A histidine on a surface strand, with valine and isoleucine close by, lay at the heart of the site on this target, a desulfoferrodoxin ferrous iron-binding domain-containing protein from Methanosarcina. Facing it was a helical minibinder of 64 residues.

Target sequence: MAEEKINKPSDSKNLTEGEKKHVPAIHVPKTIIAGEPFDVIVEVGLIPHVMEEKHHIEWIELYLNDKKIGKVELSLHKNKKAEATFTVEADKSLAEKESKLRALESCNIHGLWEEFMTIRMS

Starting binder: QTLEYDLNRAYSLLQEGFSREHVIAVLARAHGISVATARREYRRHKREREREYRRARRRRRRRQ

Modelled complex:
């Protein structure tokens, strides 16, 4: 794939420790104004994933309403923690509407994982 | 990671202007506790951290 499986917890309310290390955590500002840039932090995962040569997070992507905002390639010499910050500029027309954020990440051992968040811009 | 460590991270994120609602939800999910419990633990942690800051500041003033 294209057909590559995107993993998700088998029970969204009762995650295993392994799942907690892979489900991305998305952090957004308290106030988001459409047409003004804002930062989104994505950490992998809900609890820290290791960053070691044999087992690490390769990259993190962020999408807004299914459009790719960016991709951050992680490297062991630059990244002691699996995280990325994205500066997002959303069109003013999104004001007062719900928008969907999606974080996607790749673990070299455990494959692709994603998380979603609904936000509403002023 | 321990809850106390993640509460420190949560405090920092909120000081930087990140959404409390989402930070608390991440804490709850990461530690298998309710949102209500996570919120209560965060409020306790915040109060203790701010109390320690005030004590440290008073000690510096008295030494001067």

All structures were predicted, and every effect came from comparing computed interfaces, with nothing measured.

That histidine, target H27, initially touched binder L13 in the first helix, F18 in the following loop and V26 in the second helix. The backbone of the loop hydrogen-bonded to that of target V28 and K30, while binder R9 and R29 formed salt bridges with target E43 and E115, respectively. Each round mutated the best design so far, called the parent, and was judged against it.

## Round 1: F18M/A30Q

Predicted affinity for F18M/A30Q was severely compromised. In the parent, binder F18 rested against target H27, V28 and I41, while binder A30 touched target L46 and hydrogen-bonded through its backbone to K20. The variant could not be placed reliably on the target. Methionine may have been a poor substitute for a flat ring, or glutamine too large for the alanine's space.

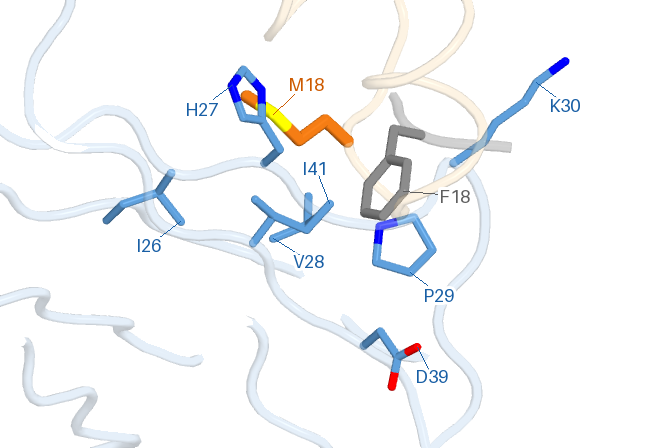
F18M on the parent's pose near target H27, V28 and I41, with the old side chain gray, the new one orange and target residues blue. These views use one predicted model apiece and draw its polar contacts as dashes; the discussion ignores those that don't recur across predictions.

## Round 2: F18Y/H45F

In the F18Y/H45F variant, the modelled interaction with the target was strengthened. Tyrosine kept the ring's contacts with target H27, V28 and I41 and added P29, although binder H22 lost its contact with V28. Position 45, in the binder's third helix, had no stable contact before or after. The longer reach of Y18 was thus the likelier cause, though it was not tested alone. This variant became the parent.

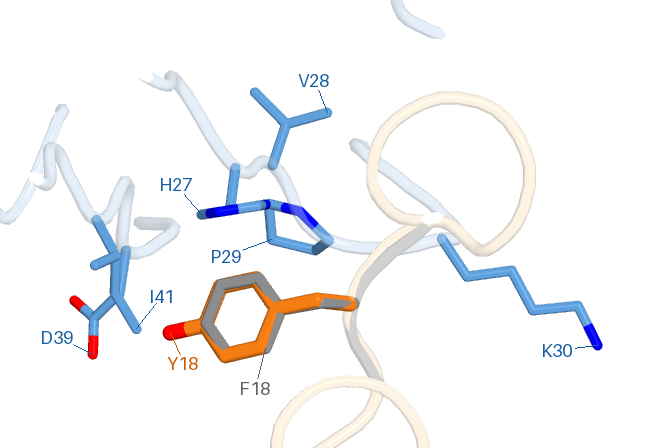
F18Y beside target H27, V28, P29 and I41.

## Round 3: Y18N/R29D

What Y18N/R29D produced was much weaker predicted binding. Asparagine removed the ring that covered target H27, V28, P29 and I41. Aspartate put a short, negative side chain where arginine had lain against target L46 and paired with E115. No dependable complex emerged, and either loss could have been responsible.

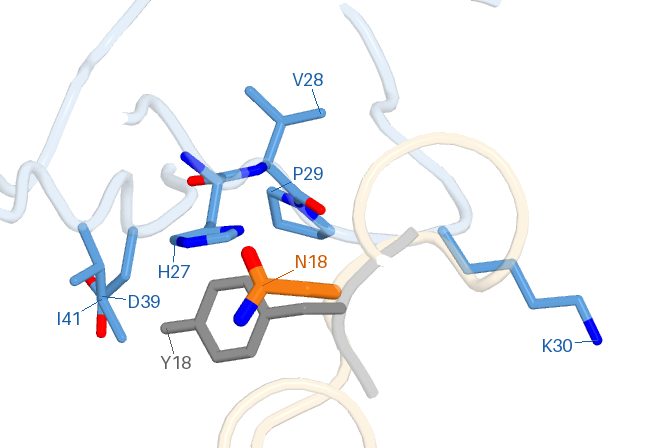
Y18N on the parent's pose, near target H27, V28, P29 and I41.

## Round 4: L14I/H22N

With L14I/H22N, computed binding improved. Neither leucine nor isoleucine at binder position 14, in the first helix, touched the target consistently. In the second helix, N22 leaned on target M117 as the histidine had, and binder S19 stopped packing against target V28. These contacts did not explain the gain. Both mutations were carried forward.

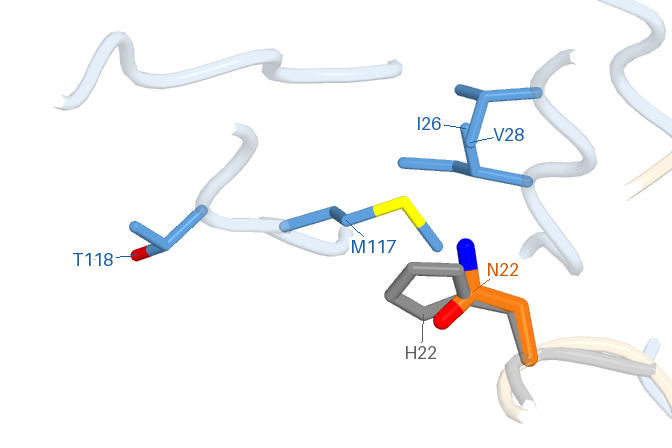
H22N beside target I26, V28 and M117.

## Round 5: T2M/E41I

Predicted affinity for T2M/E41I was essentially unaltered. Binder positions 2 and 41, in the first and third helices, made no lasting target contact with either polar or hydrophobic side chains. Binder Q1 lost its contact with target P48 at no apparent net cost. The parent was kept.

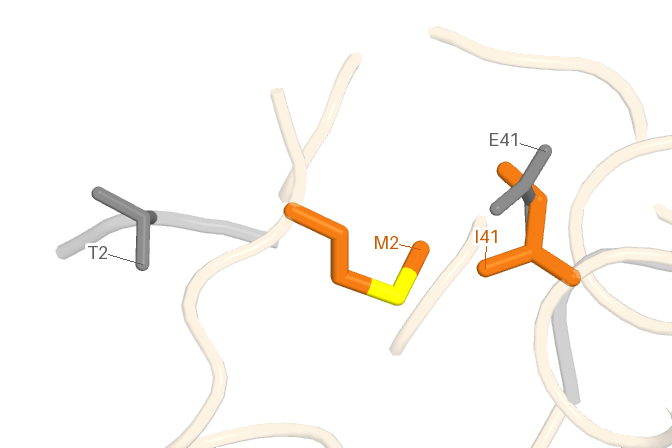
T2M/E41I with the parent laid onto the new pose and no target residue near enough to draw.

## Round 6: A56G/R59A

In the A56G/R59A variant, the modelled interaction was preserved. Both positions lay far along the binder's third helix and engaged the target in neither version. That probably explained why losing a charge and adding a glycine, usually unfavorable in a helix, mattered so little. Neither mutation was retained.

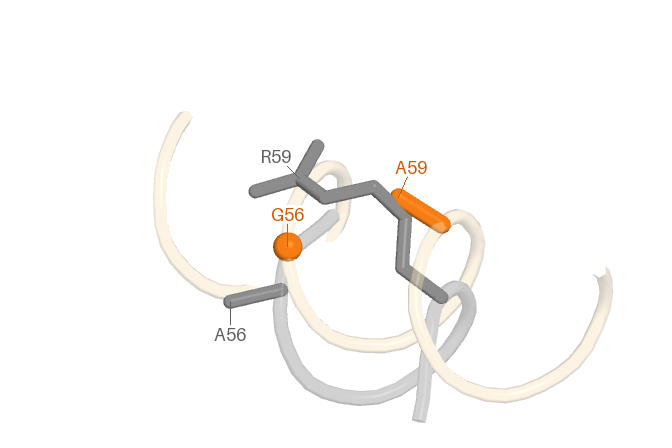
A56G/R59A, with no target residue close enough to show.

## Round 7: L13K/N22D

L13K/N22D produced far weaker predicted binding. The parent's L13 lay against target H27, and its N22 against target M117, but the variant found no convincing position on the target. Both mutations put a charge at a packing contact. Drawing a charge out of water is costly without a compensating partner, which may have been the trouble at either site.

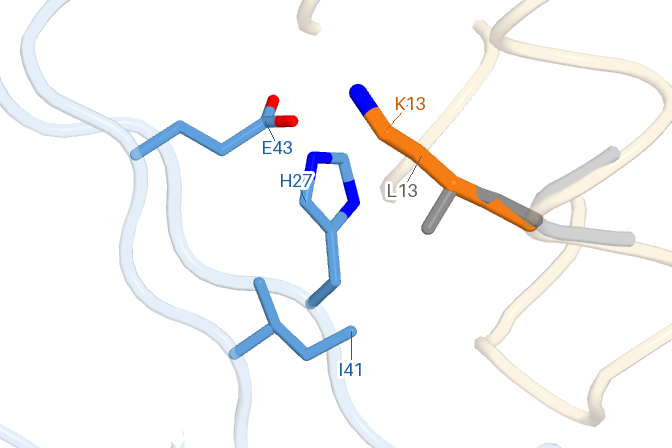
L13K on the parent's pose, near target H27, I41 and E43.

## Round 8: N22I/V26G

As for N22I/V26G, computed binding was about the same. Binder I22 maintained the contact with target M117, making it the third uncharged residue to do so. Glycine gave up the packing of V26 against target A25 and H27, but binder V23 now reached H27 and may have compensated. The parent stayed in place.

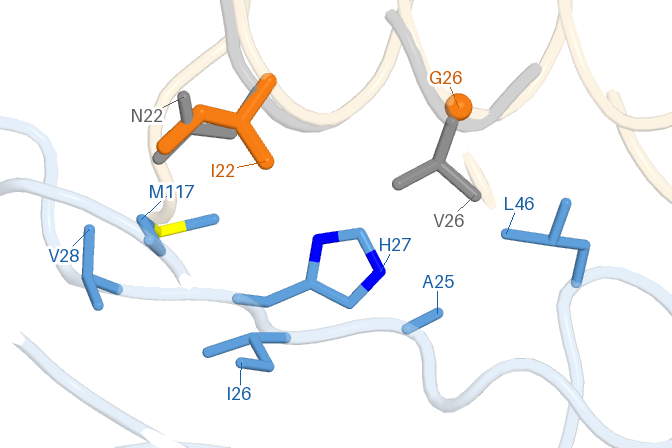
N22I/V26G beside target A25, H27 and M117.

## Round 9: S19E/R29E

Predicted affinity for S19E/R29E fell sharply. In the parent, loop residue S19 shared a backbone hydrogen bond with target V28, and R29 paired with target E115. The variant gave no trustworthy arrangement to inspect. Turning that salt bridge into a meeting of two negative charges was a plausible cause, though E19 may have contributed.

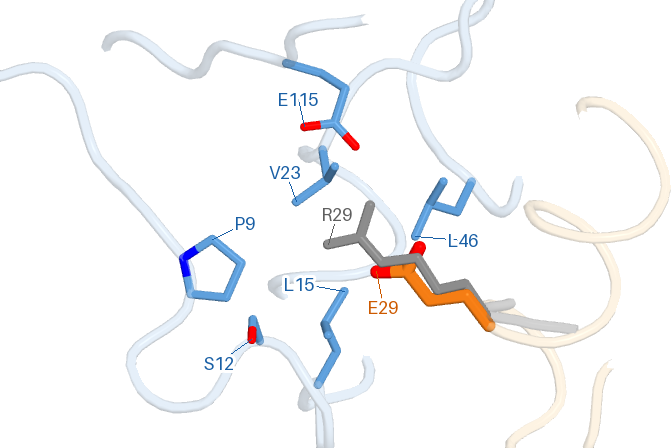
R29E on the parent's pose, near target L15, L46 and E115.

## Round 10: S19Y/R29E

In the S19Y/R29E variant, the modelled interaction was greatly weakened. This time the contacts could be read. Binder Y19 kept the backbone bond to target V28 and added packing against V28 and K30. Binder E29 touched target L15 and L46 but sat near the like charge of E115. The additional packing apparently could not make up for exchanging attraction for repulsion, although the tyrosine's own effect was not isolated.

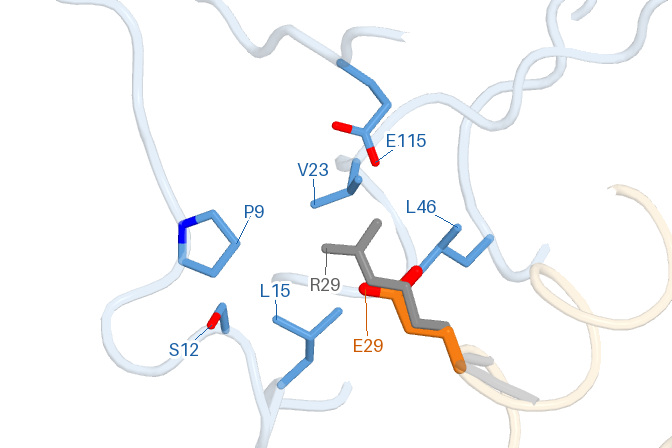
R29E among target L15, V23, L46 and E115.

## Round 11: L13I/G32P

What L13I/G32P produced was weaker predicted binding. Binder I13 still met target H27, and loop position 32 only grazed target K20 as either glycine or proline. Elsewhere, binder V26 traded its contact with target H27 for one with L46. Isoleucine's branching near the backbone or proline's rigidity may have shifted how the helices sat, and the variant was set aside.

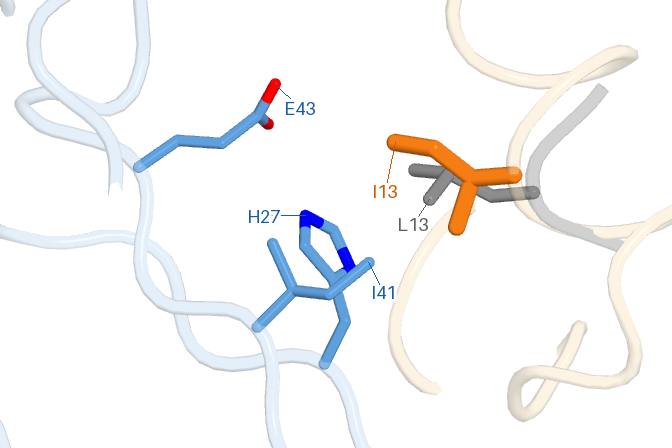
L13I beside target H27, I41 and E43.

## Round 12: R9E/L13V

With R9E/L13V, computed binding suffered badly. The parent's R9, in the first helix, formed salt bridges with target E43 and E83, despite the nearby positive charge of K81. Glutamate would have faced those same acids, and valine at binder position 13 would have had less reach toward target H27. Both explanations remained inferences, since the variant had no reliable placement.

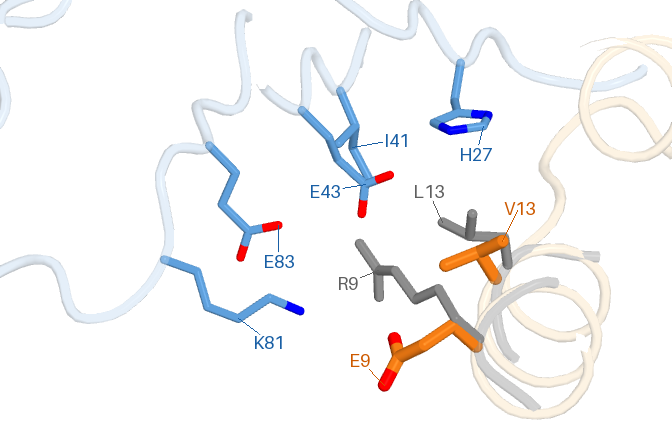
R9E/L13V on the parent's pose, near target H27, E43, K81 and E83.

## Round 13: D6E/R29S

Predicted affinity for D6E/R29S was compromised. Binder E6, in the first helix, brushed target L46, I47 and P48, where aspartate had made no stable contact. S29 lost the salt bridge to target E115 and only skimmed L15, K20 and L46. Because serine is neutral, this suggested that arginine offered something beyond the mere avoidance of repulsion.

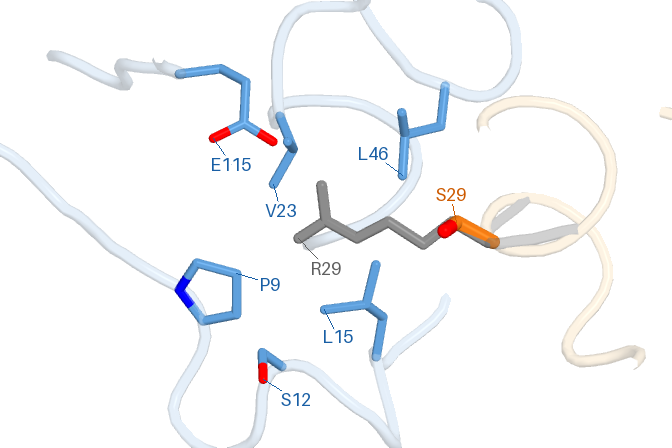
R29S near target L15, L46 and E115.

## Round 14: V26H/R29T

In the V26H/R29T variant, the modelled interaction was weakened. Binder H26 retained target A25 and H27, added L46 and hydrogen-bonded to the backbone of target I26. Binder T29 lay against target L15 and L46 but no longer paired with E115. Once again, new contacts seemed unable to replace that salt bridge, though the bulkier histidine may have carried its own cost.

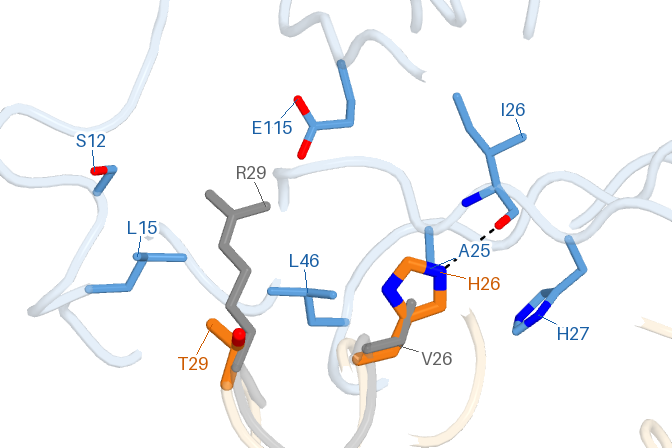
V26H/R29T beside target I26, H27, L46 and E115.

## Round 15: G17S/S19Q

G17S/S19Q led to weaker predicted binding. The binder's loop kept its backbone bonds to target K30 and V28, and Q19 added packing against both, plus a hydrogen bond to the backbone of target P29. The contacts did not account for the decline. One possibility was that the loop needed a backbone shape that glycine adopts more easily than serine.

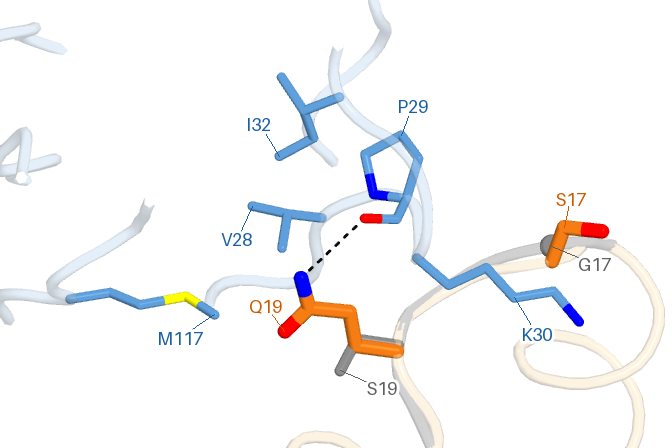
G17S/S19Q alongside target V28, P29 and K30.

## Round 16: T2M/D6S

With T2M/D6S, computed binding improved. Neither position had engaged the target steadily in the parent, but M2 now rested on target I47 and S6 lightly touched it. Binder Y5 took over from Q1 against target P48, and binder R9 added packing against target E43.

T2M had made no such contact in round 5, where it was paired with E41I and D6 remained. The smaller, neutral serine may therefore have let the first helix settle so that methionine could reach the target. This variant became the parent.

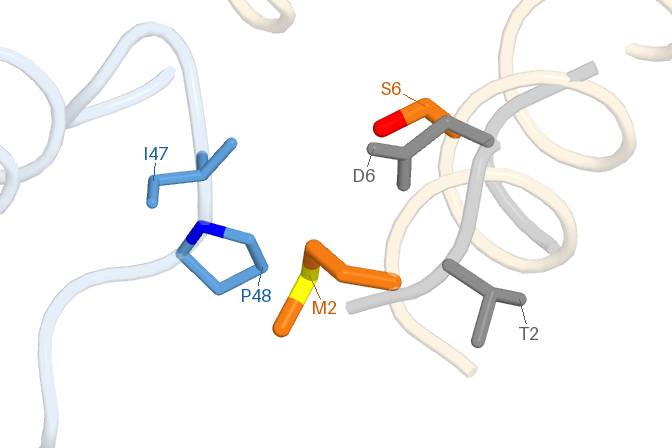
T2M/D6S beside target I47 and P48.

## Round 17: L13M/Y18L

Predicted affinity for L13M/Y18L was reduced. Binder M13 still touched target H27, while L18 kept target H27, V28 and I41 but lost P29. This fitted the suggestion from round 2 that tyrosine's reach was useful, although the more flexible methionine could also have played a part. The parent was retained.

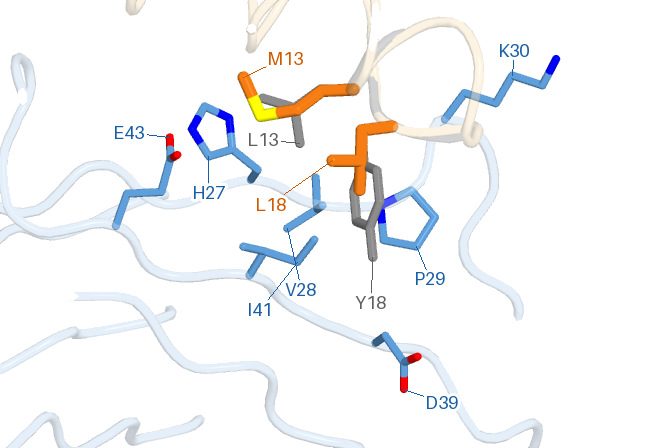
L13M/Y18L near target H27, V28, P29 and I41.

## The resulting design

The best design came from round 16 and carried T2M/D6S/L14I/F18Y/H22N/H45F. Its predicted binding was far better than that of the starting binder, and its interface was modelled with confidence.

Final binder: QMLEYSLNRAYSLIQEGYSRENVIAVLARAHGISVATARREYRRFKREREREYRRARRRRRRRQ

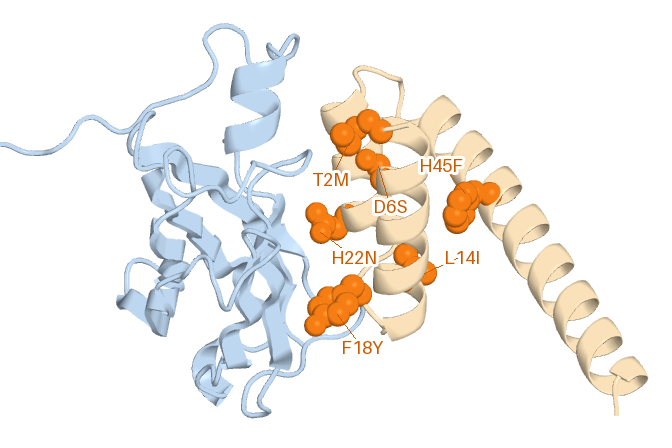
The final complex, with the target pale blue, the binder pale orange and side chains that differ from the start as orange spheres.

At the center of the site, the predictions favored tyrosine at binder position 18, covering target H27, V28, P29 and I41, with leucine at 13 also against H27. The loop's backbone bonds to target K30 and V28 were best served, among the variants tried, by G17 and S19. Near the start of the first helix, methionine at 2 together with serine at 6 was favored beside target I47. Binder positions 22 and 26 appeared more tolerant, and the mutated positions in the third helix made no steady contact.

On the flanks, the predictions favored arginine at binder position 9, facing target E43 and E83, and at 29, facing E115, with a small alanine at 30 against target L46. Every variant that replaced either arginine fared worse, though always with a second mutation present. The changes to avoid, by these predictions, were acids facing the target's glutamates, new charges at the packing contacts with H27 and M117, and loss of the aromatic ring at binder position 18.